# Side-chain swaps in a nanobody designed against SpoIIAA

Target sequence: MEFSVDTSAGVRVGVAILPERIDAASCAELQAAAAGWLKQTANLVFDCSGLDFIDSSGLGVLVSTLRKTIEQDGDLKLACLGMKASMLMELTKAKRLFSIHPDAVSAIAAFHGGVRQ

Starting nanobody sequence: EVQLVESGGGLVEAGGSLRLSCVASGLTFSEYNIAWFRQVPGQEREFVSHIDRLFGSTYYADSVKGRFTISRDNAKNAMYLQMNELKPDDTAVYYCAANFERRGSSLNPDSWAFWGQGTQVTVSS

Backbone model:
Amino acid sequence: MEFSVDTSAGVRVGVAILPERIDAASCAELQAAAAGWLKQTANLVFDCSGLDFIDSSGLGVLVSTLRKTIEQDGDLKLACLGMKASMLMELTKAKRLFSIHPDAVSAIAAFHGGVRQ
Amino acid sequence: EVQLVESGGGLVEAGGSLRLSCVASGLTFSEYNIAWFRQVPGQEREFVSHIDRLFGSTYYADSVKGRFTISRDNAKNAMYLQMNELKPDDTAVYYCAANFERRGSSLNPDSWAFWGQGTQVTVSS
Repeated sequence: MEFSVDTSAGVRVGVAILPERIDAASCAELQAAAAGWLKQTANLVFDCSGLDFIDSSGLGVLVSTLRKTIEQDGDLKLACLGMKASMLMELTKAKRLFSIHPDAVSAIAAFHGGVRQ
Repeated sequence: EVQLVESGGGLVEAGGSLRLSCVASGLTFSEYNIAWFRQVPGQEREFVSHIDRLFGSTYYADSVKGRFTISRDNAKNAMYLQMNELKPDDTAVYYCAANFERRGSSLNPDSWAFWGQGTQVTVSS
């Protein structure tokens, strides 16, 4: 999983590119990686452009990561959310928890949307 | 149109208590992050407390921890700030605030989209 930090306008935003699949067999790797990313910044963007499949275990990791960002006064925003993941999140009523954006650029900009930095 | 209206301010002796209220129209407090800020003339607005919209967790400025309690009544679409053990340093105009999208630190007034007009709290010795 690739991770980079955008520091434009003085706001640190971590951008992670999610893998093709997040399920019960692989969600522990994402959870461990996210713990490391949260040490660098509480403002995260998960780029879902390559994410083809996610199940309830993967969704649980997304929600627990969101909770941890909120506890550190940040947020987890999702970018490029595909149809399958969007439907799962809608059916489980989890979609309303997340700030969802069409691409990573717009998700990063939503952190900079405040009047002053 | 969104309106946030504070009430409950006034003059109180040091050591006393006040309860501030904020009633919202045009938005539903249970769906928003909600906060109290305060301002002394000539100074920036200072974070006091907030409740996050996702998990209902409460947060307090160190200067008010243990003395102030933020709460919410979803049926009345109202937010409250119970202020105990008041000190002269608590004298300020108190504002309620709300936002949906997290843009930056909750301590920064610029992160908050909607504001009330304020209610004066004056603590005398």

The target was SpoIIAA, an anti-anti-sigma regulatory factor from the Chlorobium/Pelodictyon group. In the starting complex, the nanobody's CDR2 lay against the target's helical residues L66, R67, I70 and L97. CDR3 reached a more polar region, comprising target D75 and K77 in a strand and D73, S99 and G113 in loops.

All structures and binding outcomes described here were computed, and none was measured. Residues are numbered sequentially along each chain, without an antibody numbering scheme. Every swap was made in the nanobody, and each trial was compared with its parent, the best design up to that point.

## R102K/L107V

In CDR3, R102 touched target I70 and D75, formed a salt bridge with D73 and hydrogen-bonded to K77 through its backbone; L107 only grazed D73. Predicted affinity was essentially unchanged, and the parent was kept. Lysine traded I70 for G74 but preserved the salt bridge and backbone bond, which may explain the tolerance. V107 made no lasting contact.

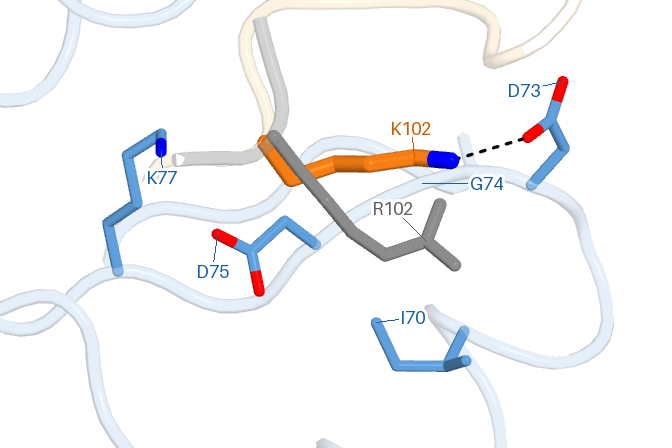
R102K beside target I70, D73, D75 and K77, with the old side chain gray, the new one orange and target residues blue. These views use one predicted model apiece and draw its polar contacts as dashes; some don't hold up in repeat predictions, and the text doesn't count them.

## L54I/S106T

L54 in CDR2 rested against target L66, I70 and L97, while S106 in CDR3 hydrogen-bonded to D73. The variant was predicted to bind much more tightly and became the parent. I54 kept the same partners, T106 added packing against D73, and the nanobody's F55 now reached target V63 and L66. The β-branched side chains may have tightened the fit, though their contributions could not be separated.

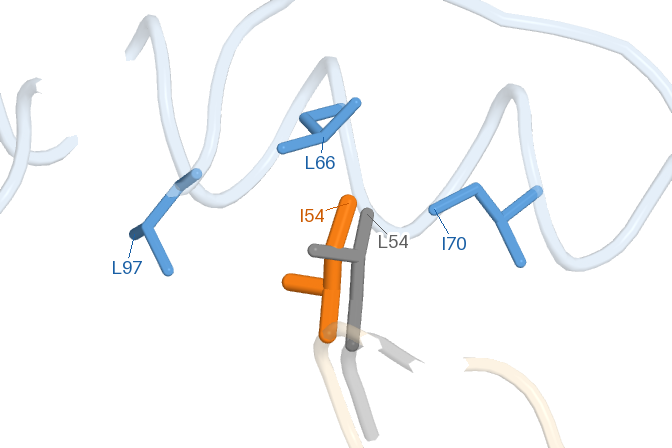
L54I among target L66, I70 and L97.

## R102Y/T106S

These swaps replaced the arginine paired with target D73 and the threonine hydrogen-bonded to it. The calculation strongly disfavored the combination, which was dropped. No reliable complex emerged. Serine had been accommodated in the starting design, so suspicion fell mainly on the bulky, uncharged tyrosine.

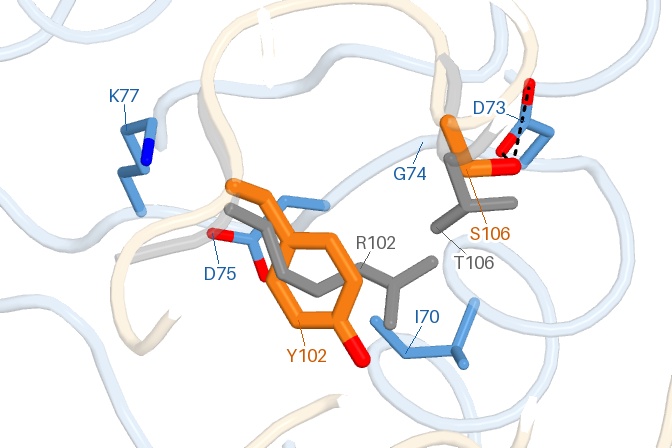
R102Y/T106S near target I70, D73, D75 and K77.

## S111A

S111 in CDR3 had no persistent target partner. Its replacement left predicted binding about the same and was not retained. Alanine also stayed clear of the target, suggesting that the hydroxyl contributed little.

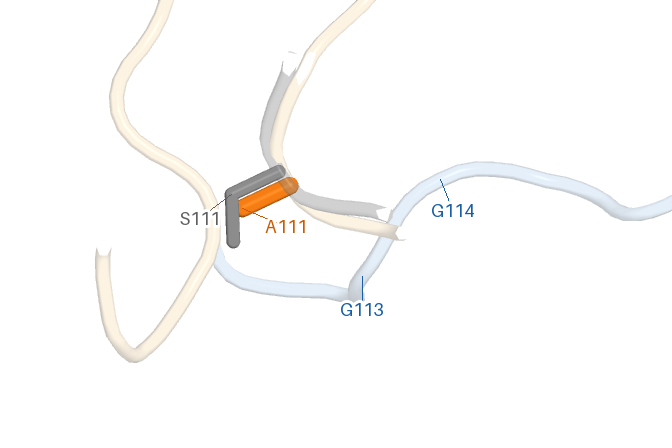
S111A near target G113 and G114.

## D52N/D110Q

D52 in CDR2 touched target I70, and D110 in CDR3 formed a salt bridge with R116. Predicted affinity decreased sharply, so the parent stood. N52 still met I70, but Q110 merely brushed G113 and Q117, and the nanobody's F55 lost target V63. The broken salt bridge was a plausible cause, although neither swap was tested alone.

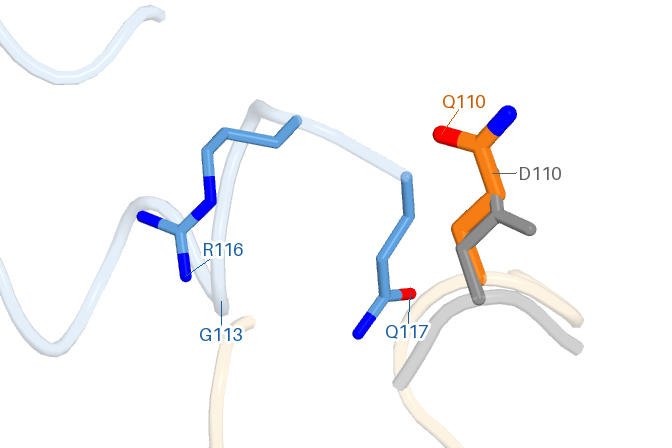
D110Q near target G113, R116 and Q117.

## T106H/S111D

T106 was hydrogen-bonded to target D73, whereas S111 lacked a steady contact. This pair was predicted to bind far worse and was discarded. H106 preserved the interactions with D73, and D111 gained contact with target H112, so the contacts did not explain the decline.

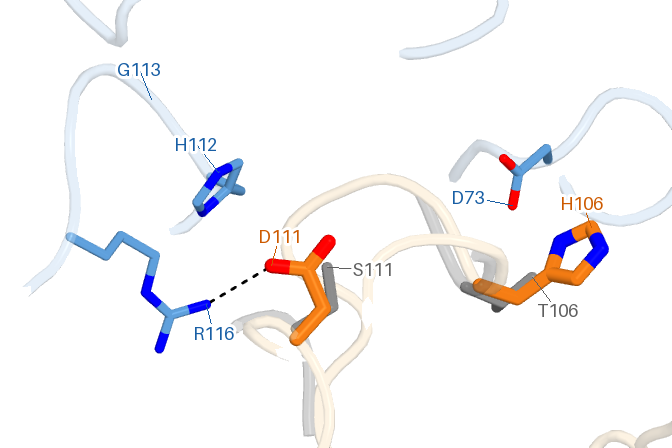
T106H/S111D with target D73, H112, G113 and R116.

## R102W

Here the only change was to R102, which lay along target I70 and D75, paired with D73 and hydrogen-bonded to G74 and K77. The swap was predicted to diminish binding severely and was rejected. The variant could not be placed with confidence; a broad, rigid indole probably fitted poorly where a flexible chain had lain.

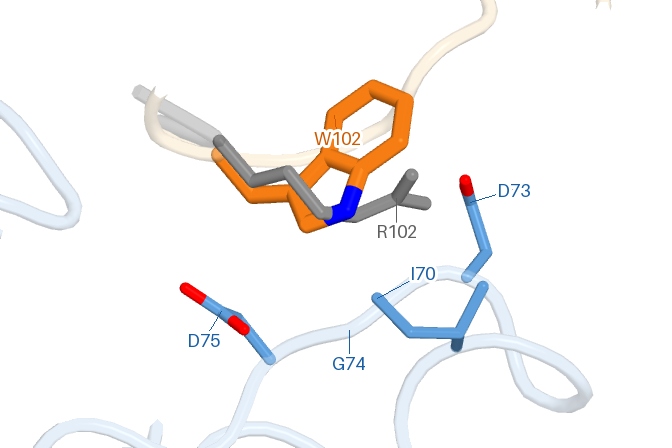
R102W beside target I70, D73, G74 and D75.

## E101W/R102S

E101 in CDR3 formed a salt bridge with target K77 and a hydrogen bond with S99, but sat close to the like-charged D75. Its neighbor R102 was paired with D73. Predicted affinity increased, and both swaps were carried forward. W101 spread across target R96, L97, F98 and S99, while S102 kept the D75 contact and backbone bond to K77. Burial of the indole and relief of charge repulsion may have outweighed the lost salt bridges.

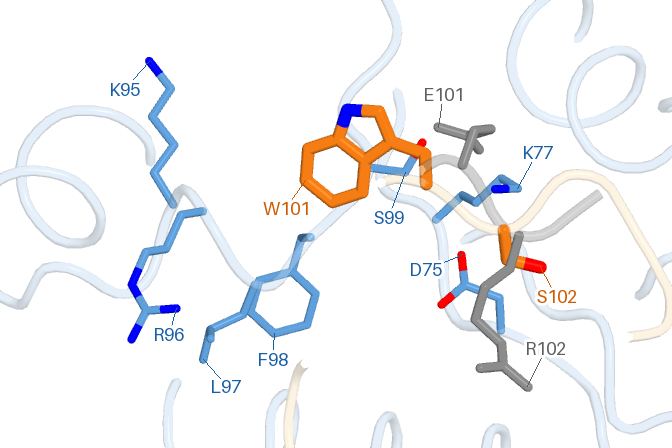
E101W/R102S with target D75, K77 and the stretch from K95 to S99.

## R103G

R103 in CDR3 lay against target G113, and their backbones were hydrogen-bonded. The glycine variant was heavily disfavored by the calculation and was set aside. Its binding position was uncertain. Removing the side chain presumably cost packing and may have loosened the loop.

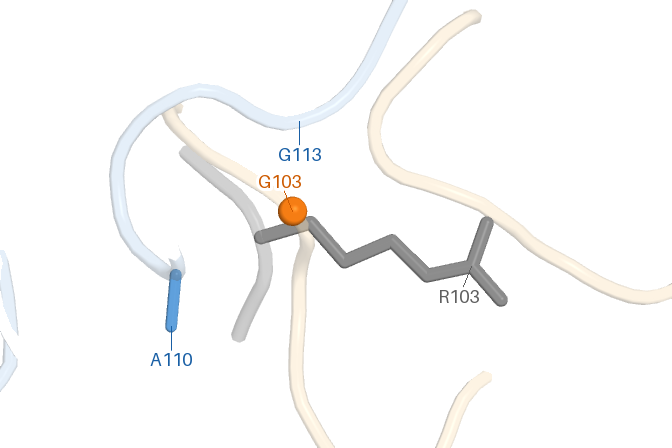
R103G, overlaid on the parent's pose, near target A110 and G113.

## F55Q/Y59K

In CDR2, F55 covered target V63, L66, R67 and I70, while Y59 lightly touched I70 and E71. With both replaced, the nanobody was predicted to bind much more weakly, and the parent remained. No dependable pose was found. Polar glutamine seemed a poor match for this largely nonpolar helix face, though Y59K may also have contributed.

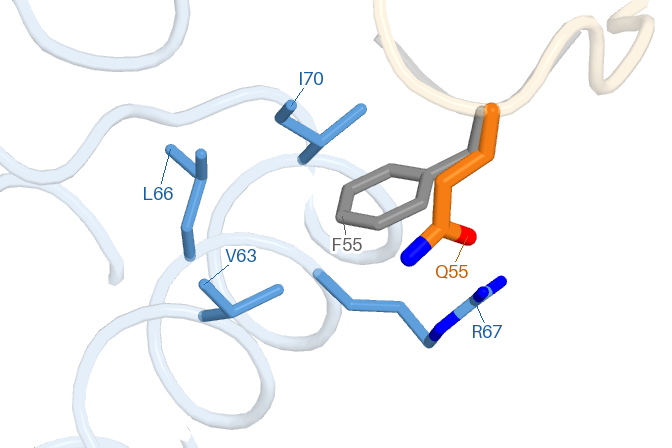
F55Q, overlaid on the parent's pose, with target V63, L66, R67 and I70.

## S102R/T106H

S102 contacted target D75 and K77, and T106 hydrogen-bonded to D73. The calculation showed no clear preference, so neither swap was adopted. Arginine recovered the I70 contact and D73 salt bridge, and histidine kept the hydrogen bonds. The swaps may have been individually neutral or may have offset each other.

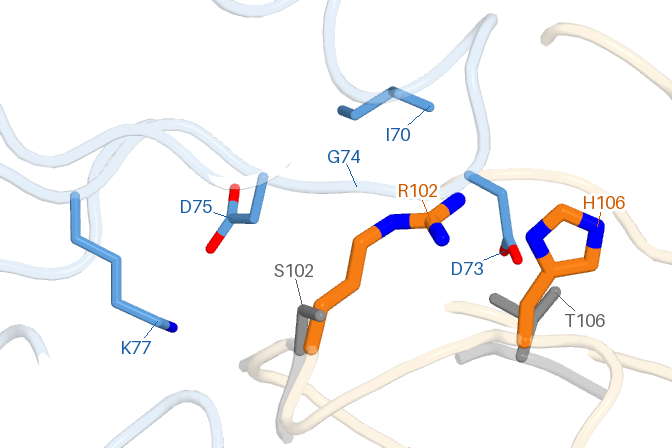
S102R/T106H beside target I70, D73, D75 and K77.

## S57T/G104R

S57 in CDR2 made no stable contact, and G104 in CDR3 just reached target F111. A large decrease in predicted affinity ruled out the pair. The complex was poorly defined. Arginine might have crowded the target or disturbed a turn that needed glycine, but its effect was not isolated.

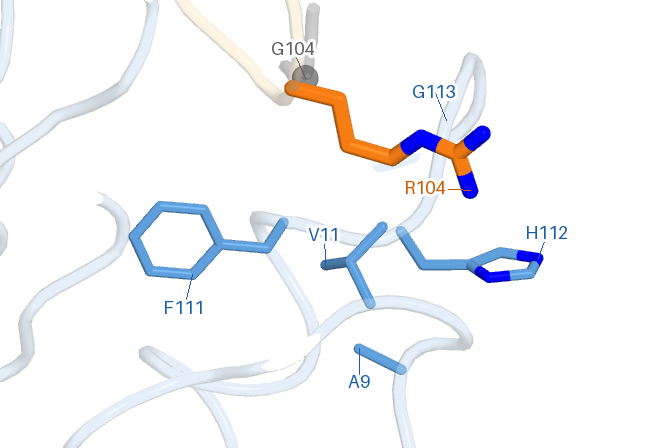
G104R near target A9, V11, F111, H112 and G113.

## I54Y/R103Y

I54 sat among target L66, I70 and L97, and R103 lay against G113. The double tyrosine variant was predicted to bind considerably worse and was abandoned. Y54 lost L66, and Y103 moved from G113 to R116. The nanobody's F55 also lost target I70 and its W101 lost R96, although its R53 gained a hydrogen bond to R96. The rings appeared to unsettle the packing of both loops.

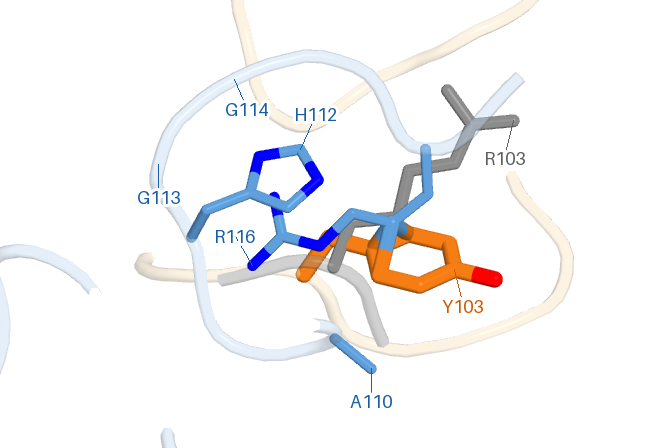
R103Y near target H112, G113, G114 and R116.

## S102R

S102, which touched target D75 and bonded to K77 through its backbone, was now changed alone. The swap was predicted to boost binding, and this variant became the parent. Arginine regained I70 and the D73 salt bridge, apparently outweighing the loss of the backbone bond between the nanobody's R103 and target G113. The comparison implied that T106H had earlier masked this benefit, and that E101W had driven the gain in E101W/R102S.

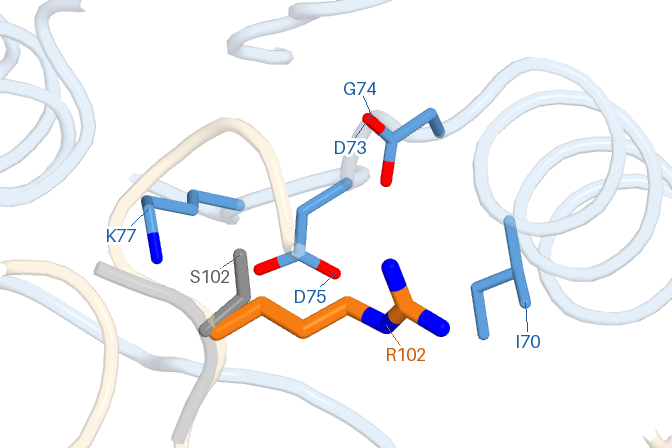
S102R beside target I70, D73, D75 and K77.

## N108M

N108 in CDR3 hydrogen-bonded to the backbone of target V115. Predicted affinity held roughly steady, and asparagine was kept. Methionine found no consistent partner, so this peripheral bond appeared dispensable.

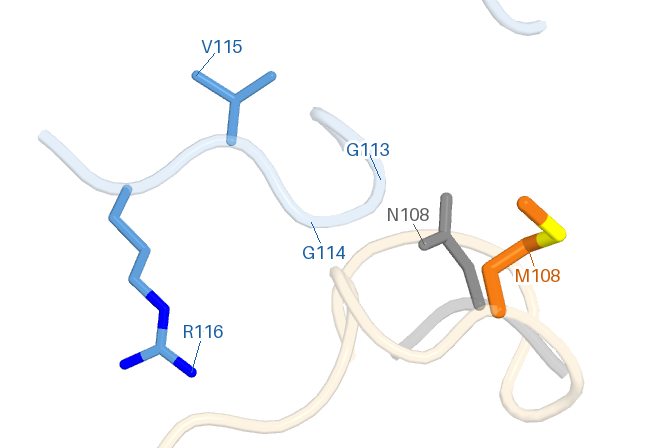
N108M near target G113, G114, V115 and R116.

## W101P/L107K

W101 covered target R96 through S99, whereas L107 skimmed D73 and R116. These swaps were predicted to diminish binding greatly and were not kept. P101 made only glancing contact with K77 and S99. K107 formed a salt bridge with D73, which probably could not make up for the lost aromatic surface.

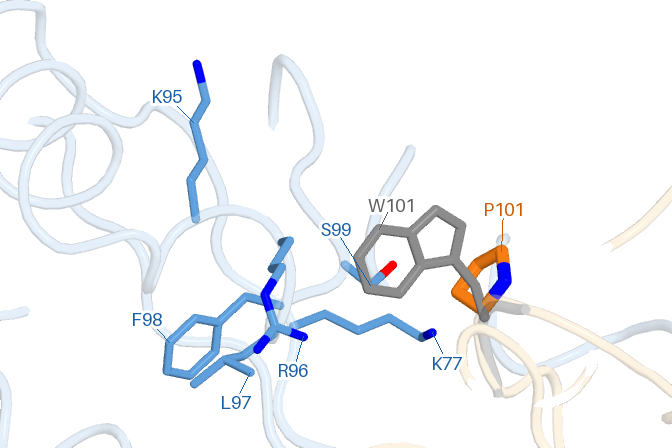
W101P with target K77 and the stretch from K95 to S99.

## R102P

R102 again lay along target I70 and D75, with its salt bridge to D73 and backbone bond to K77. Proline brought a steep decrease in predicted affinity, leaving the parent in place. The model gave no trustworthy arrangement. Proline lacks an amide hydrogen and restricts the backbone, so it may have disrupted the K77 bond that arginine, lysine and serine all maintained.

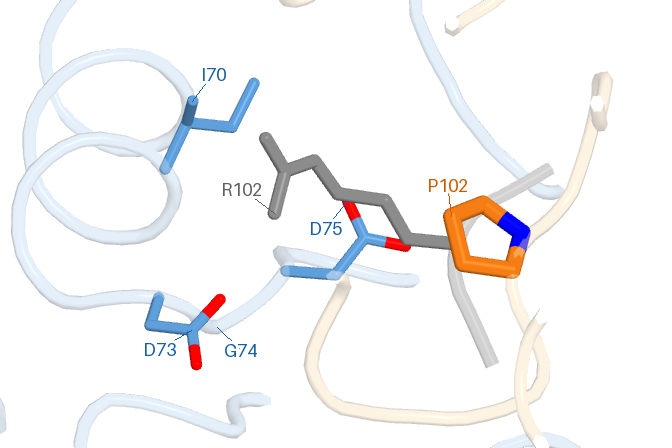
R102P, overlaid on the parent's pose, with target I70, D73, G74 and D75.

## The resulting design

The best design carried L54I/E101W/S106T, with the original arginine restored at position 102. It was predicted to bind far more tightly than the starting nanobody, through a confidently modelled interface.

Final nanobody sequence: EVQLVESGGGLVEAGGSLRLSCVASGLTFSEYNIAWFRQVPGQEREFVSHIDRIFGSTYYADSVKGRFTISRDNAKNAMYLQMNELKPDDTAVYYCAANFWRRGSTLNPDSWAFWGQGTQVTVSS

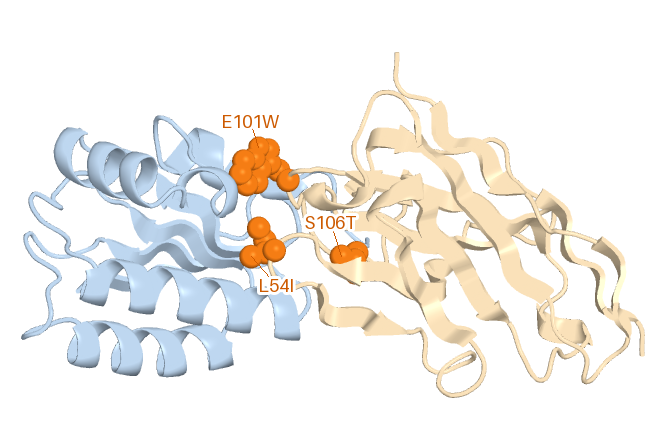
The final complex, with the target pale blue, the nanobody pale orange and side chains that differ from the start as orange spheres.

## What the target wants from a binder

The predictions favored nonpolar cover for target V63, L66, I70 and L97, supplied by a compact aliphatic side chain at nanobody position 54 and phenylalanine at 55. Target R96 through S99 suited a large aromatic residue, with tryptophan at 101 preferred to glutamate. Target D73 was best served by a long, flexible cation at 102, whose backbone also bonded to K77, and by small hydroxyl-bearing residues, S105 and T106.

The calculations argued against aromatic rings or proline at 102, glycine at 103 and, less directly, histidine at 106. Evidence from paired swaps also advised caution with tyrosine at 54 or 103, a polar residue at 55, proline at 101, bulk at 104, and removal of the charges at 52 and 110. Modest changes at 107, 108 and 111 made little predicted difference, so the predictions favored concentrating on the nonpolar patch and the polar contacts around target D73.